The starting design is a nanobody whose three binding loops are modelled against an acidic face of a cyclic nucleotide-binding domain-containing protein from Desulfocapsaceae. All structures and binding effects here are predictions from computer models, not measurements.

Target: MSWSQENGNRPVPELQQNLEILKEVPFFEGFPPEVMKLLAYLSVRGDYEEGDILFETGDDPGIAFAVVTGELAVYREGNKGEERLRSYNQGEFLGTFSLIGPMPSLFTMKATTTTRLLIVNREQFSKVMDQHKELGPLLRKAILKQLRRWEQANIEELESCCLQKVGVTLL

Starting nanobody: QVQLVESGGGLVQAEGSLRLSCLVSGDRISRSSLGWYRQAPGKQREFVARINIVDFTNYADSVRGRFTISKDNSKKTLYLQMGSLQPEDTAVYYCRLRRKSDYWGQGTQVTVSS

Folding the sequences together gives this model.
Amino acid sequence: MSWSQENGNRPVPELQQNLEILKEVPFFEGFPPEVMKLLAYLSVRGDYEEGDILFETGDDPGIAFAVVTGELAVYREGNKGEERLRSYNQGEFLGTFSLIGPMPSLFTMKATTTTRLLIVNREQFSKVMDQHKELGPLLRKAILKQLRRWEQANIEELESCCLQKVGVTLL
Amino acid sequence: QVQLVESGGGLVQAEGSLRLSCLVSGDRISRSSLGWYRQAPGKQREFVARINIVDFTNYADSVRGRFTISKDNSKKTLYLQMGSLQPEDTAVYYCRLRRKSDYWGQGTQVTVSS
Repeated sequence: MSWSQENGNRPVPELQQNLEILKEVPFFEGFPPEVMKLLAYLSVRGDYEEGDILFETGDDPGIAFAVVTGELAVYREGNKGEERLRSYNQGEFLGTFSLIGPMPSLFTMKATTTTRLLIVNREQFSKVMDQHKELGPLLRKAILKQLRRWEQANIEELESCCLQKVGVTLL
Repeated sequence: QVQLVESGGGLVQAEGSLRLSCLVSGDRISRSSLGWYRQAPGKQREFVARINIVDFTNYADSVRGRFTISKDNSKKTLYLQMGSLQPEDTAVYYCRLRRKSDYWGQGTQVTVSS
């Protein structure tokens, strides 16, 4: 499902658009409406052009973000230069673990076309969570759910030779 | 045409401070990955600091807490504030801009005396 900046023929205020985007992020499932509204208020829009590098391998991005429009791709240094590994499109939300701690990137992330992001900053997220410590169990649940989805996808998509090499579970 | 011109280097005593500047022409710096690197005599060029397109900073361990990278988009200038300088910081310092292409400045010499 893609996010809409329009609702029928009436423009939706940006804060409400941000809120609708964040409400659909599984990582925030179960957060109270007042917390979601605060996160929407603290989020910012970023506009990027083709070729913009958001962060490079080794950088700690310090953000999570939704692709509102456009496309991002991740690149790895290979034998013949940078190798494009995967694209992320409208409706995808990335970088959730970067919200809870330093996460030096293993990849370079670039915009491959004109791209608009909704950005949640780790520093702001941490302040919100400090004010709402009762949400800790929800955050732990969200982390575990995301890890299980990743494991499930690997089992379904990877050949057994790859699974033998990298393992079938993080446990 | 993108061009990078470093300035602000020089001779300084240990524990002193310097502020390096890198003036960028031919593009907006707000859409680029910007960094400082340095090369001491007889050594490989090494990473010093980077500021990404969303203004998050990353530092080499050897300079963390002593150096601060920043930028001014309106002046198209990248800065490196260097504090608590030691003789080991002596090097040619290079500005780097990376977007679709990879651009380097010519470098500015920093010499820290005992």

Numbering runs sequentially along each chain, without an antibody scheme, and every substitution is in the binder. Its Arg31 and Arg99 form salt bridges with target Glu49 and Asp52, while Arg50 and Arg98 converge on target Glu56. In CDR2, Ile53, Val54 and Phe56 supply nonpolar contact.

## Mutant 1

With leucine in place of Ser33 and isoleucine in place of Arg99, the design scores below the start. Ser33 hydrogen-bonds to target Glu56, and Arg99 pairs with target Glu49 and Asp52. Neither new side chain can do this, but without a reliable pose the cause stays uncertain.

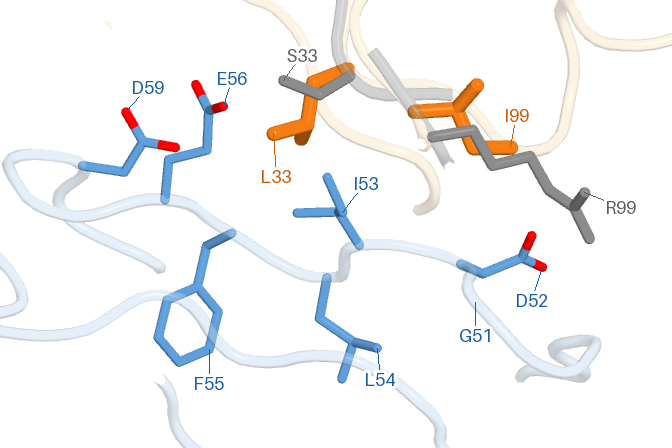
Leu33 and Ile99 near target Asp52, Phe55 and Glu56, with old side chains gray, new ones orange and target residues blue. The close-ups each come from a single predicted structure, whose polar contacts are dashed; the text goes by what most predictions agree on, which may be fewer bonds.

## Mutant 2

Glycine in place of Arg98, isoleucine in place of Arg99 and glutamate in place of Asp102 lower the predicted affinity. CDR3 gives up its salt bridges, including those from Arg98 to target Glu56 and Glu82; Asp102 had no lasting contact. No dependable pose shows whether anything compensates.

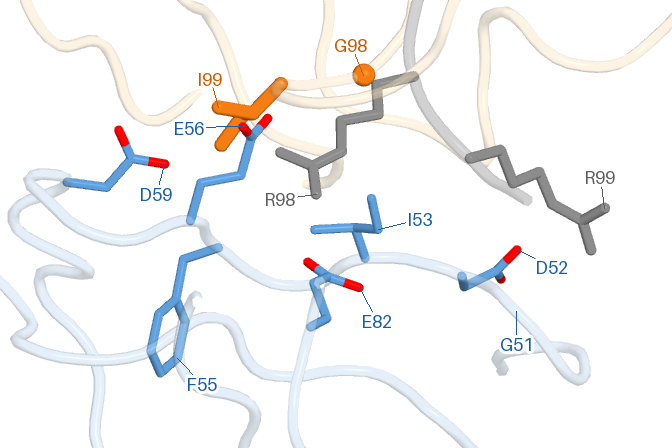
Gly98 and Ile99, overlaid on the earlier pose, near target Asp52, Ile53 and Glu56.

## Mutant 3

Glutamate in place of Arg31 and methionine in place of Ile53 are predicted to weaken binding. Binder Ile53 originally rests against target Tyr48, Asp52 and Leu54. The new pose is uncertain, but reversing the charge beside target Glu49 and Asp52 plausibly turns attraction into repulsion.

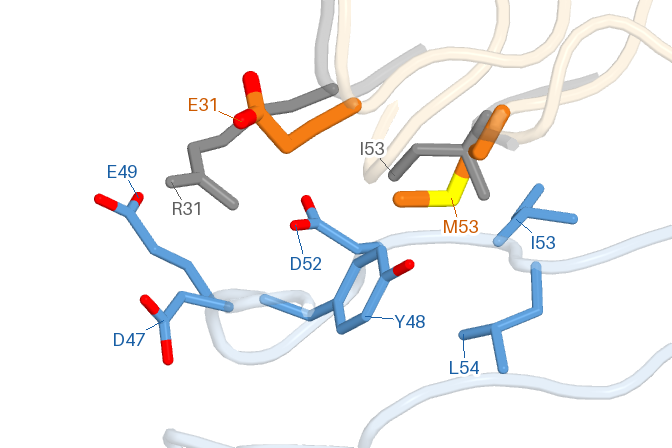
Glu31 and Met53 near target Tyr48, Glu49 and Asp52.

## Mutant 4

The mutant with methionine in place of Arg31 and lysine in place of Arg50 scores below the start. Methionine cannot form salt bridges, and lysine may span target Glu56 and Asp59 less well than arginine's broad tip. The model finds no convincing placement to check either idea.

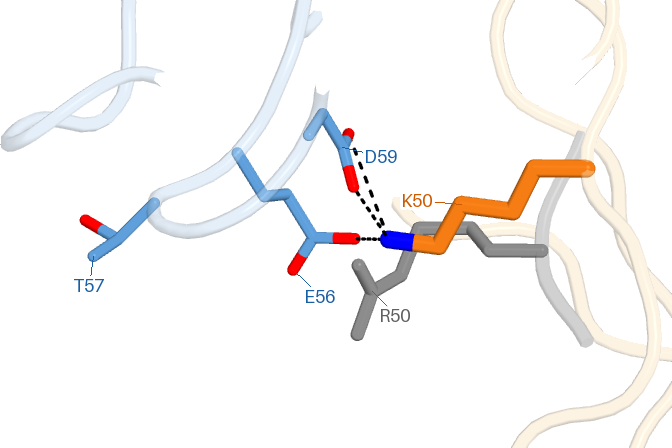
Lys50 near target Glu56 and Asp59.

## Mutant 5

Given lysine in place of Arg31 and glutamate in place of Ser33, the modelled interaction gets weaker. Lysine retains the charge, but glutamate brings an acid to where serine bonded with target Glu56. Repulsion is a reasonable guess, though the pose is unresolved.

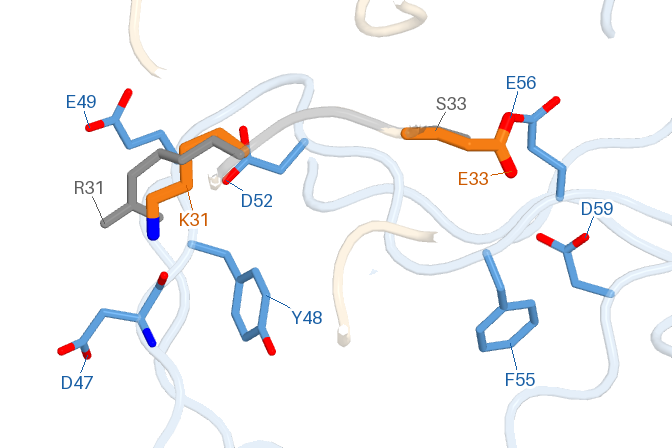
Lys31 and Glu33, overlaid on the earlier pose, near target Asp52 and Glu56.

## Mutant 6

With lysine in place of Arg50, glutamine in place of Arg99 and tyrosine in place of Lys100, predicted affinity is lower. CDR3 loses positive charge, and a ring replaces the flexible chain lying against target Gly51. No trustworthy pose emerges, and the effects cannot be separated.

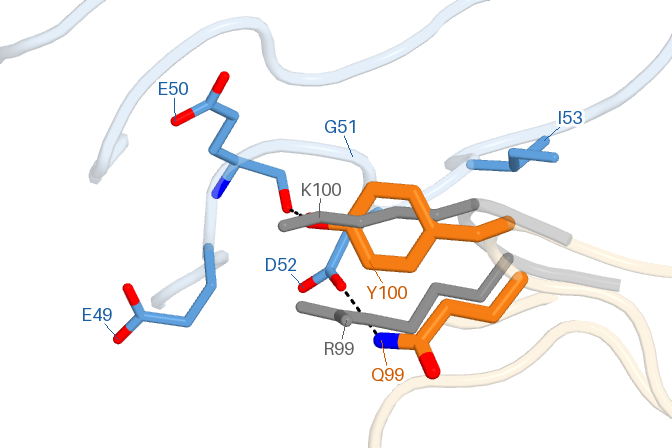
Gln99 and Tyr100 near target Glu49, Gly51 and Asp52.

## Mutant 7

Glycine in place of Asp55 and glutamine in place of Phe56 are predicted to strengthen binding. The phenylalanine lay against target Pro61 and Gly62; glutamine instead hydrogen-bonds to that proline's backbone, suggesting that this loop suits a polar partner. Position 55 makes no regular contact either way, though shedding an acid may help. Both substitutions carry forward in the best design so far.

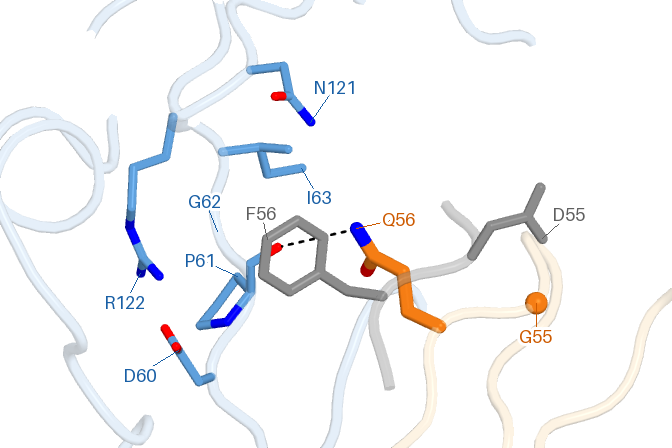
Gly55 and Gln56 near target Asp60, Pro61 and Gly62.

## Mutant 8

Isoleucine in place of Arg98 and serine in place of Arg99 score far below the best design so far. The arginines' salt bridges are forfeited, along with Arg98's packing against target Ile53. With no credible pose, the contacts cannot account for the size of the drop.

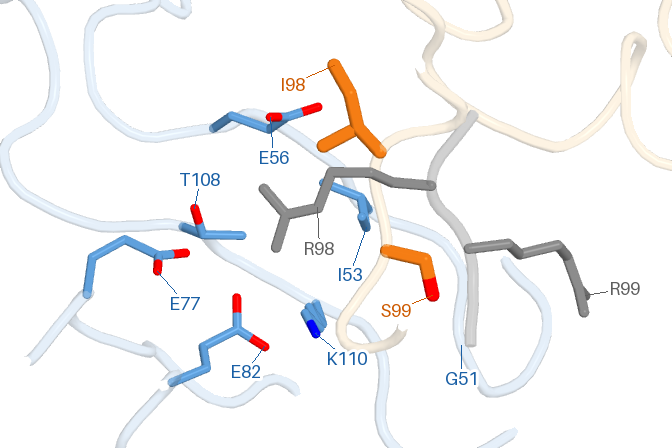
Ile98 and Ser99, overlaid on the earlier pose, near target Gly51, Ile53 and Glu56.

## Mutant 9

Asparagine in place of both Arg31 and Arg98, with tryptophan in place of Arg99, lowers predicted affinity. Asn31 only grazes target Asp52, Asn98 hydrogen-bonds to target Glu56, and Trp99 leans on target Gly51. Binder Arg28 takes up a salt bridge to target Asp52, but Gln56 loses its backbone bond. The new contacts apparently fall short of the old.

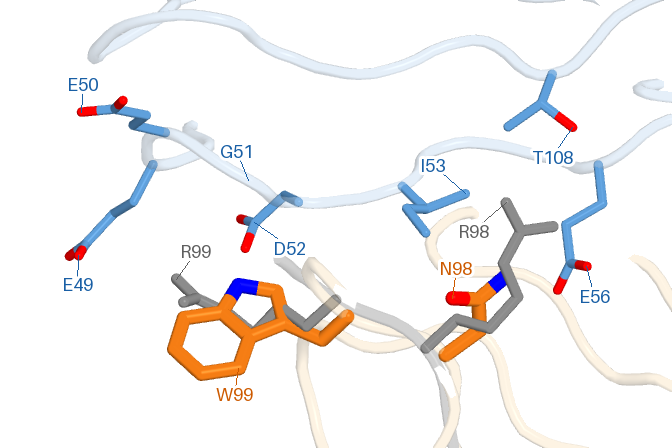
Asn98 and Trp99 near target Gly51, Ile53 and Glu56.

## Mutant 10

With isoleucine in place of Val54, valine in place of Gln56 and phenylalanine in place of Asn58, the modelled interaction gets much weaker. Val54 only brushed target Tyr48, whereas Gln56 and Asn58 hydrogen-bonded to target Gly58, Asp59 and Pro61 between them. Nonpolar replacements probably leave that loop unsatisfied, although no firm pose confirms it.

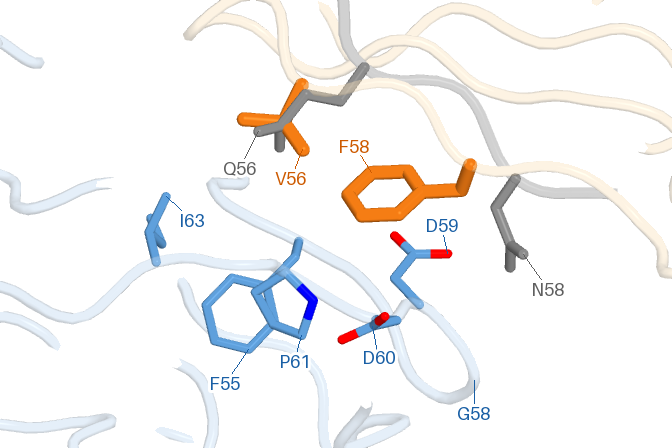
Val56 and Phe58 near target Gly58, Asp59 and Pro61.

## Mutant 11

Histidine in place of Arg31 and tryptophan in place of Asn52 are predicted to weaken binding greatly. His31 bonds to the backbone of target Asp47 but forms no salt bridge. Trp52 trades a hydrogen bond to the backbone of target Leu54 for packing against target Phe55, Asp59 and Pro61. The binder shifts, perhaps to accommodate the ring, and its Ser33 and Arg50 lose hold of target Glu56.

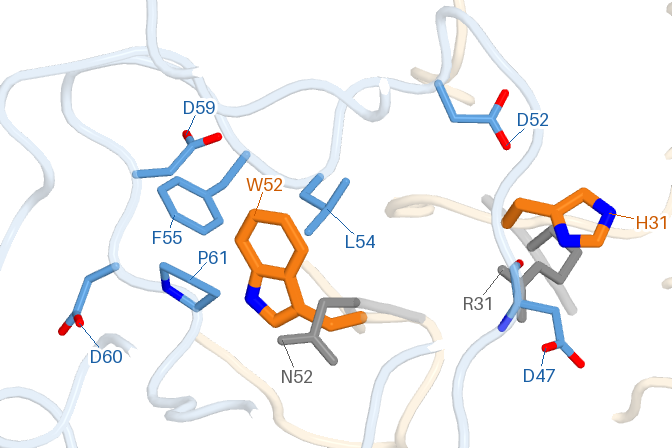
His31 and Trp52 near target Asp47, Phe55 and Pro61, with the old binder overlaid on the new pose.

## Mutant 12

Methionine in place of Leu34 and phenylalanine in place of Gln56 leave predicted affinity much lower. Restoring the ring removes the group that bonded to target Pro61. Leu34 had no persistent contact, but replacing it could disturb the nanobody's own packing. The pose is too uncertain to choose between these explanations.

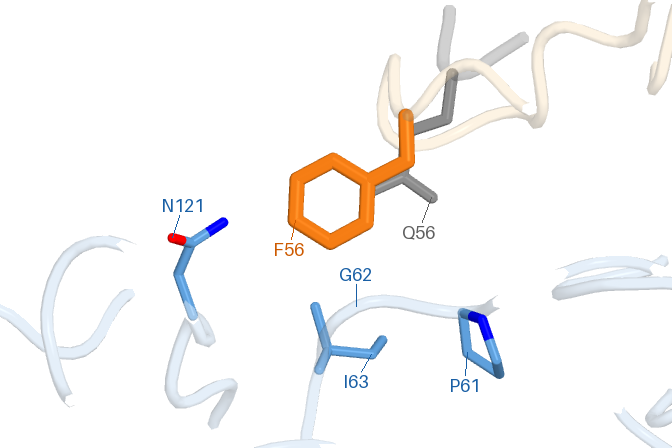
Phe56 near target Pro61, Gly62 and Ile63.

## Mutant 13

With leucine in place of Ser33, glycine in place of Arg98 and isoleucine in place of Arg99, the modelled interaction gets much stronger. The binder settles into a different position. Leu33 packs against target Ile53 and Phe55, Gly98 bonds backbone to backbone with target Ile53, and Ile99 only skims target Gly51 and Asp52. Binder Arg28 replaces Arg31 as the partner of target Asp52.

A closer fit to the target strand seems to outweigh the lost salt bridges. These substitutions fared poorly in mutants 1 and 2, so they may need one another, the revised CDR2, or both. All three join the best design so far.

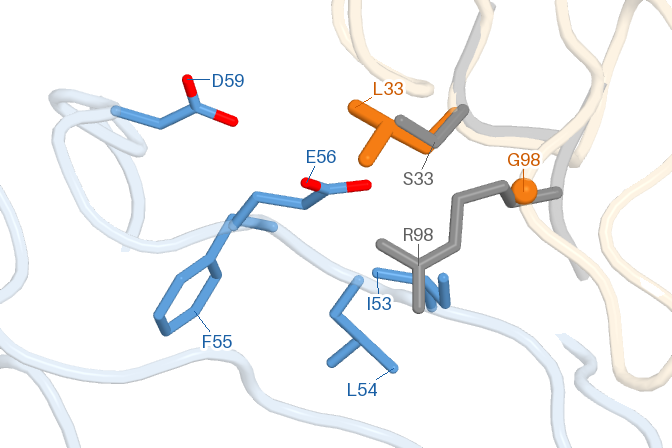
Leu33 and Gly98 near target Ile53 and Phe55, with the old binder overlaid on the new pose.

## Mutant 14

Tyrosine in place of Arg96 and serine in place of Lys100 score far below the best design so far. Arg96 had been pairing with target Glu56, and Lys100 with target Glu50. Stripping CDR3 of its remaining positive charges may be the cause, but no well-defined pose results.

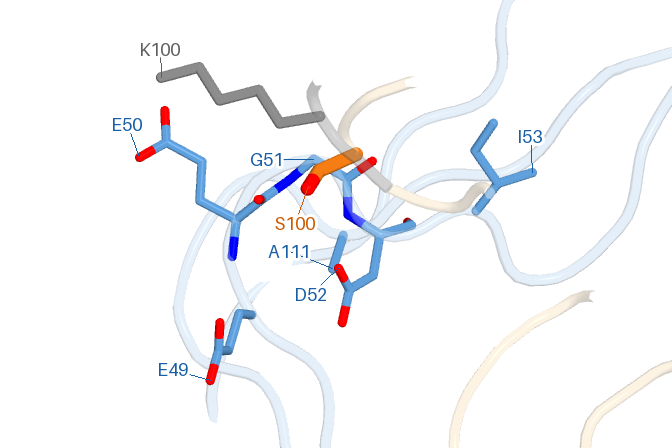
Ser100, overlaid on the earlier pose, near target Glu50 and Gly51.

## Mutant 15

Predicted affinity is higher with phenylalanine in place of Ile29 and glutamate in place of Ser101. Neither position touches the target consistently, before or after. Binder Gln56 gains a hydrogen bond to target Asp60, but the contacts do not explain how. Both substitutions are kept.

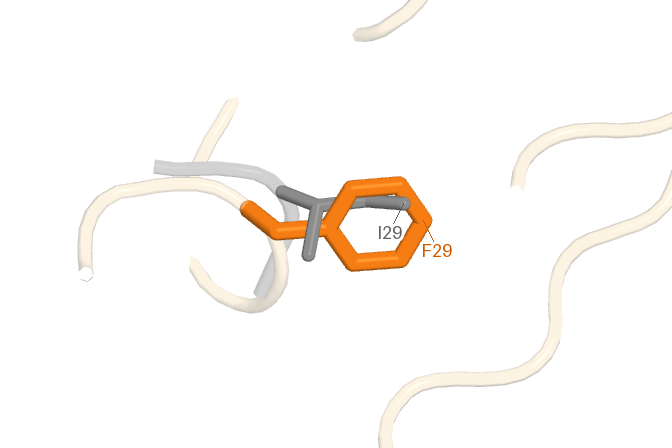
Phe29, with no target residue close enough to draw.

## Mutant 16

Histidine in place of Leu33 and arginine in place of Gln56 are predicted to weaken binding sharply. His33 retains the packing and adds a hydrogen bond to target Glu56. Arg56 reaches target Glu123, but abandons the bond to target Asp60 and approaches the like charge of target Arg122. That exchange may be costly, though histidine could also contribute.

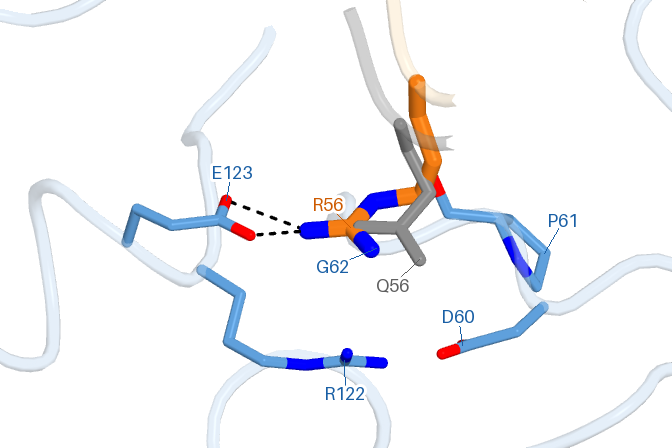
Arg56 near target Asp60, Arg122 and Glu123.

## What the target favors

The best design overall is mutant 15, which includes the substitutions of mutants 7 and 13. It scores far above the start, with a confidently predicted interface.

Final nanobody: QVQLVESGGGLVQAEGSLRLSCLVSGDRFSRSLLGWYRQAPGKQREFVARINIVGQTNYADSVRGRFTISKDNSKKTLYLQMGSLQPEDTAVYYCRLGIKEDYWGQGTQVTVSS

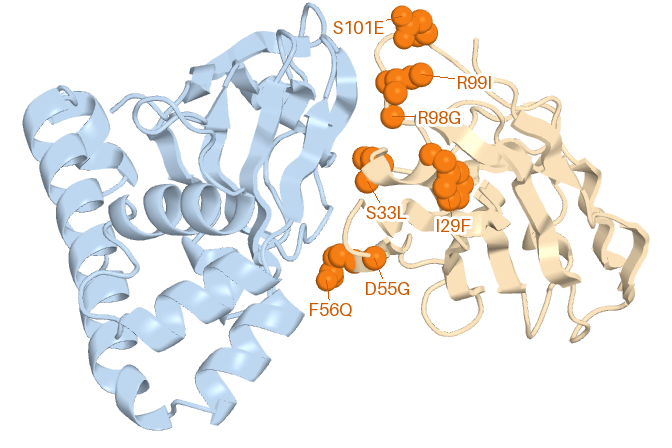
The final complex, target pale blue and binder pale orange, with side chains that differ from the start as orange spheres.

The predictions favor a close fit to the target strand around Ile53 and Phe55, with leucine at binder position 33 and glycine at 98, introduced alongside Ile99. Binder Ile53 and Val54 add nonpolar packing against target Ile119 and Ile63. The target loop from Asp59 to Gly62 appears to suit neutral amides, supplied by binder Asn52, Gln56 and Asn58.

Positive side chains are favored around this core: binder Arg28 meets target Asp52, Arg50 meets target Asp59, and Lys100 meets target Glu50, while Arg31 bonds to the target backbone. The predictions discourage acids facing these carboxylates, bulky or nonpolar replacements for the CDR2 amides, and positive charge near target Arg122. Because every mutant combines substitutions, these preferences are best read in combination.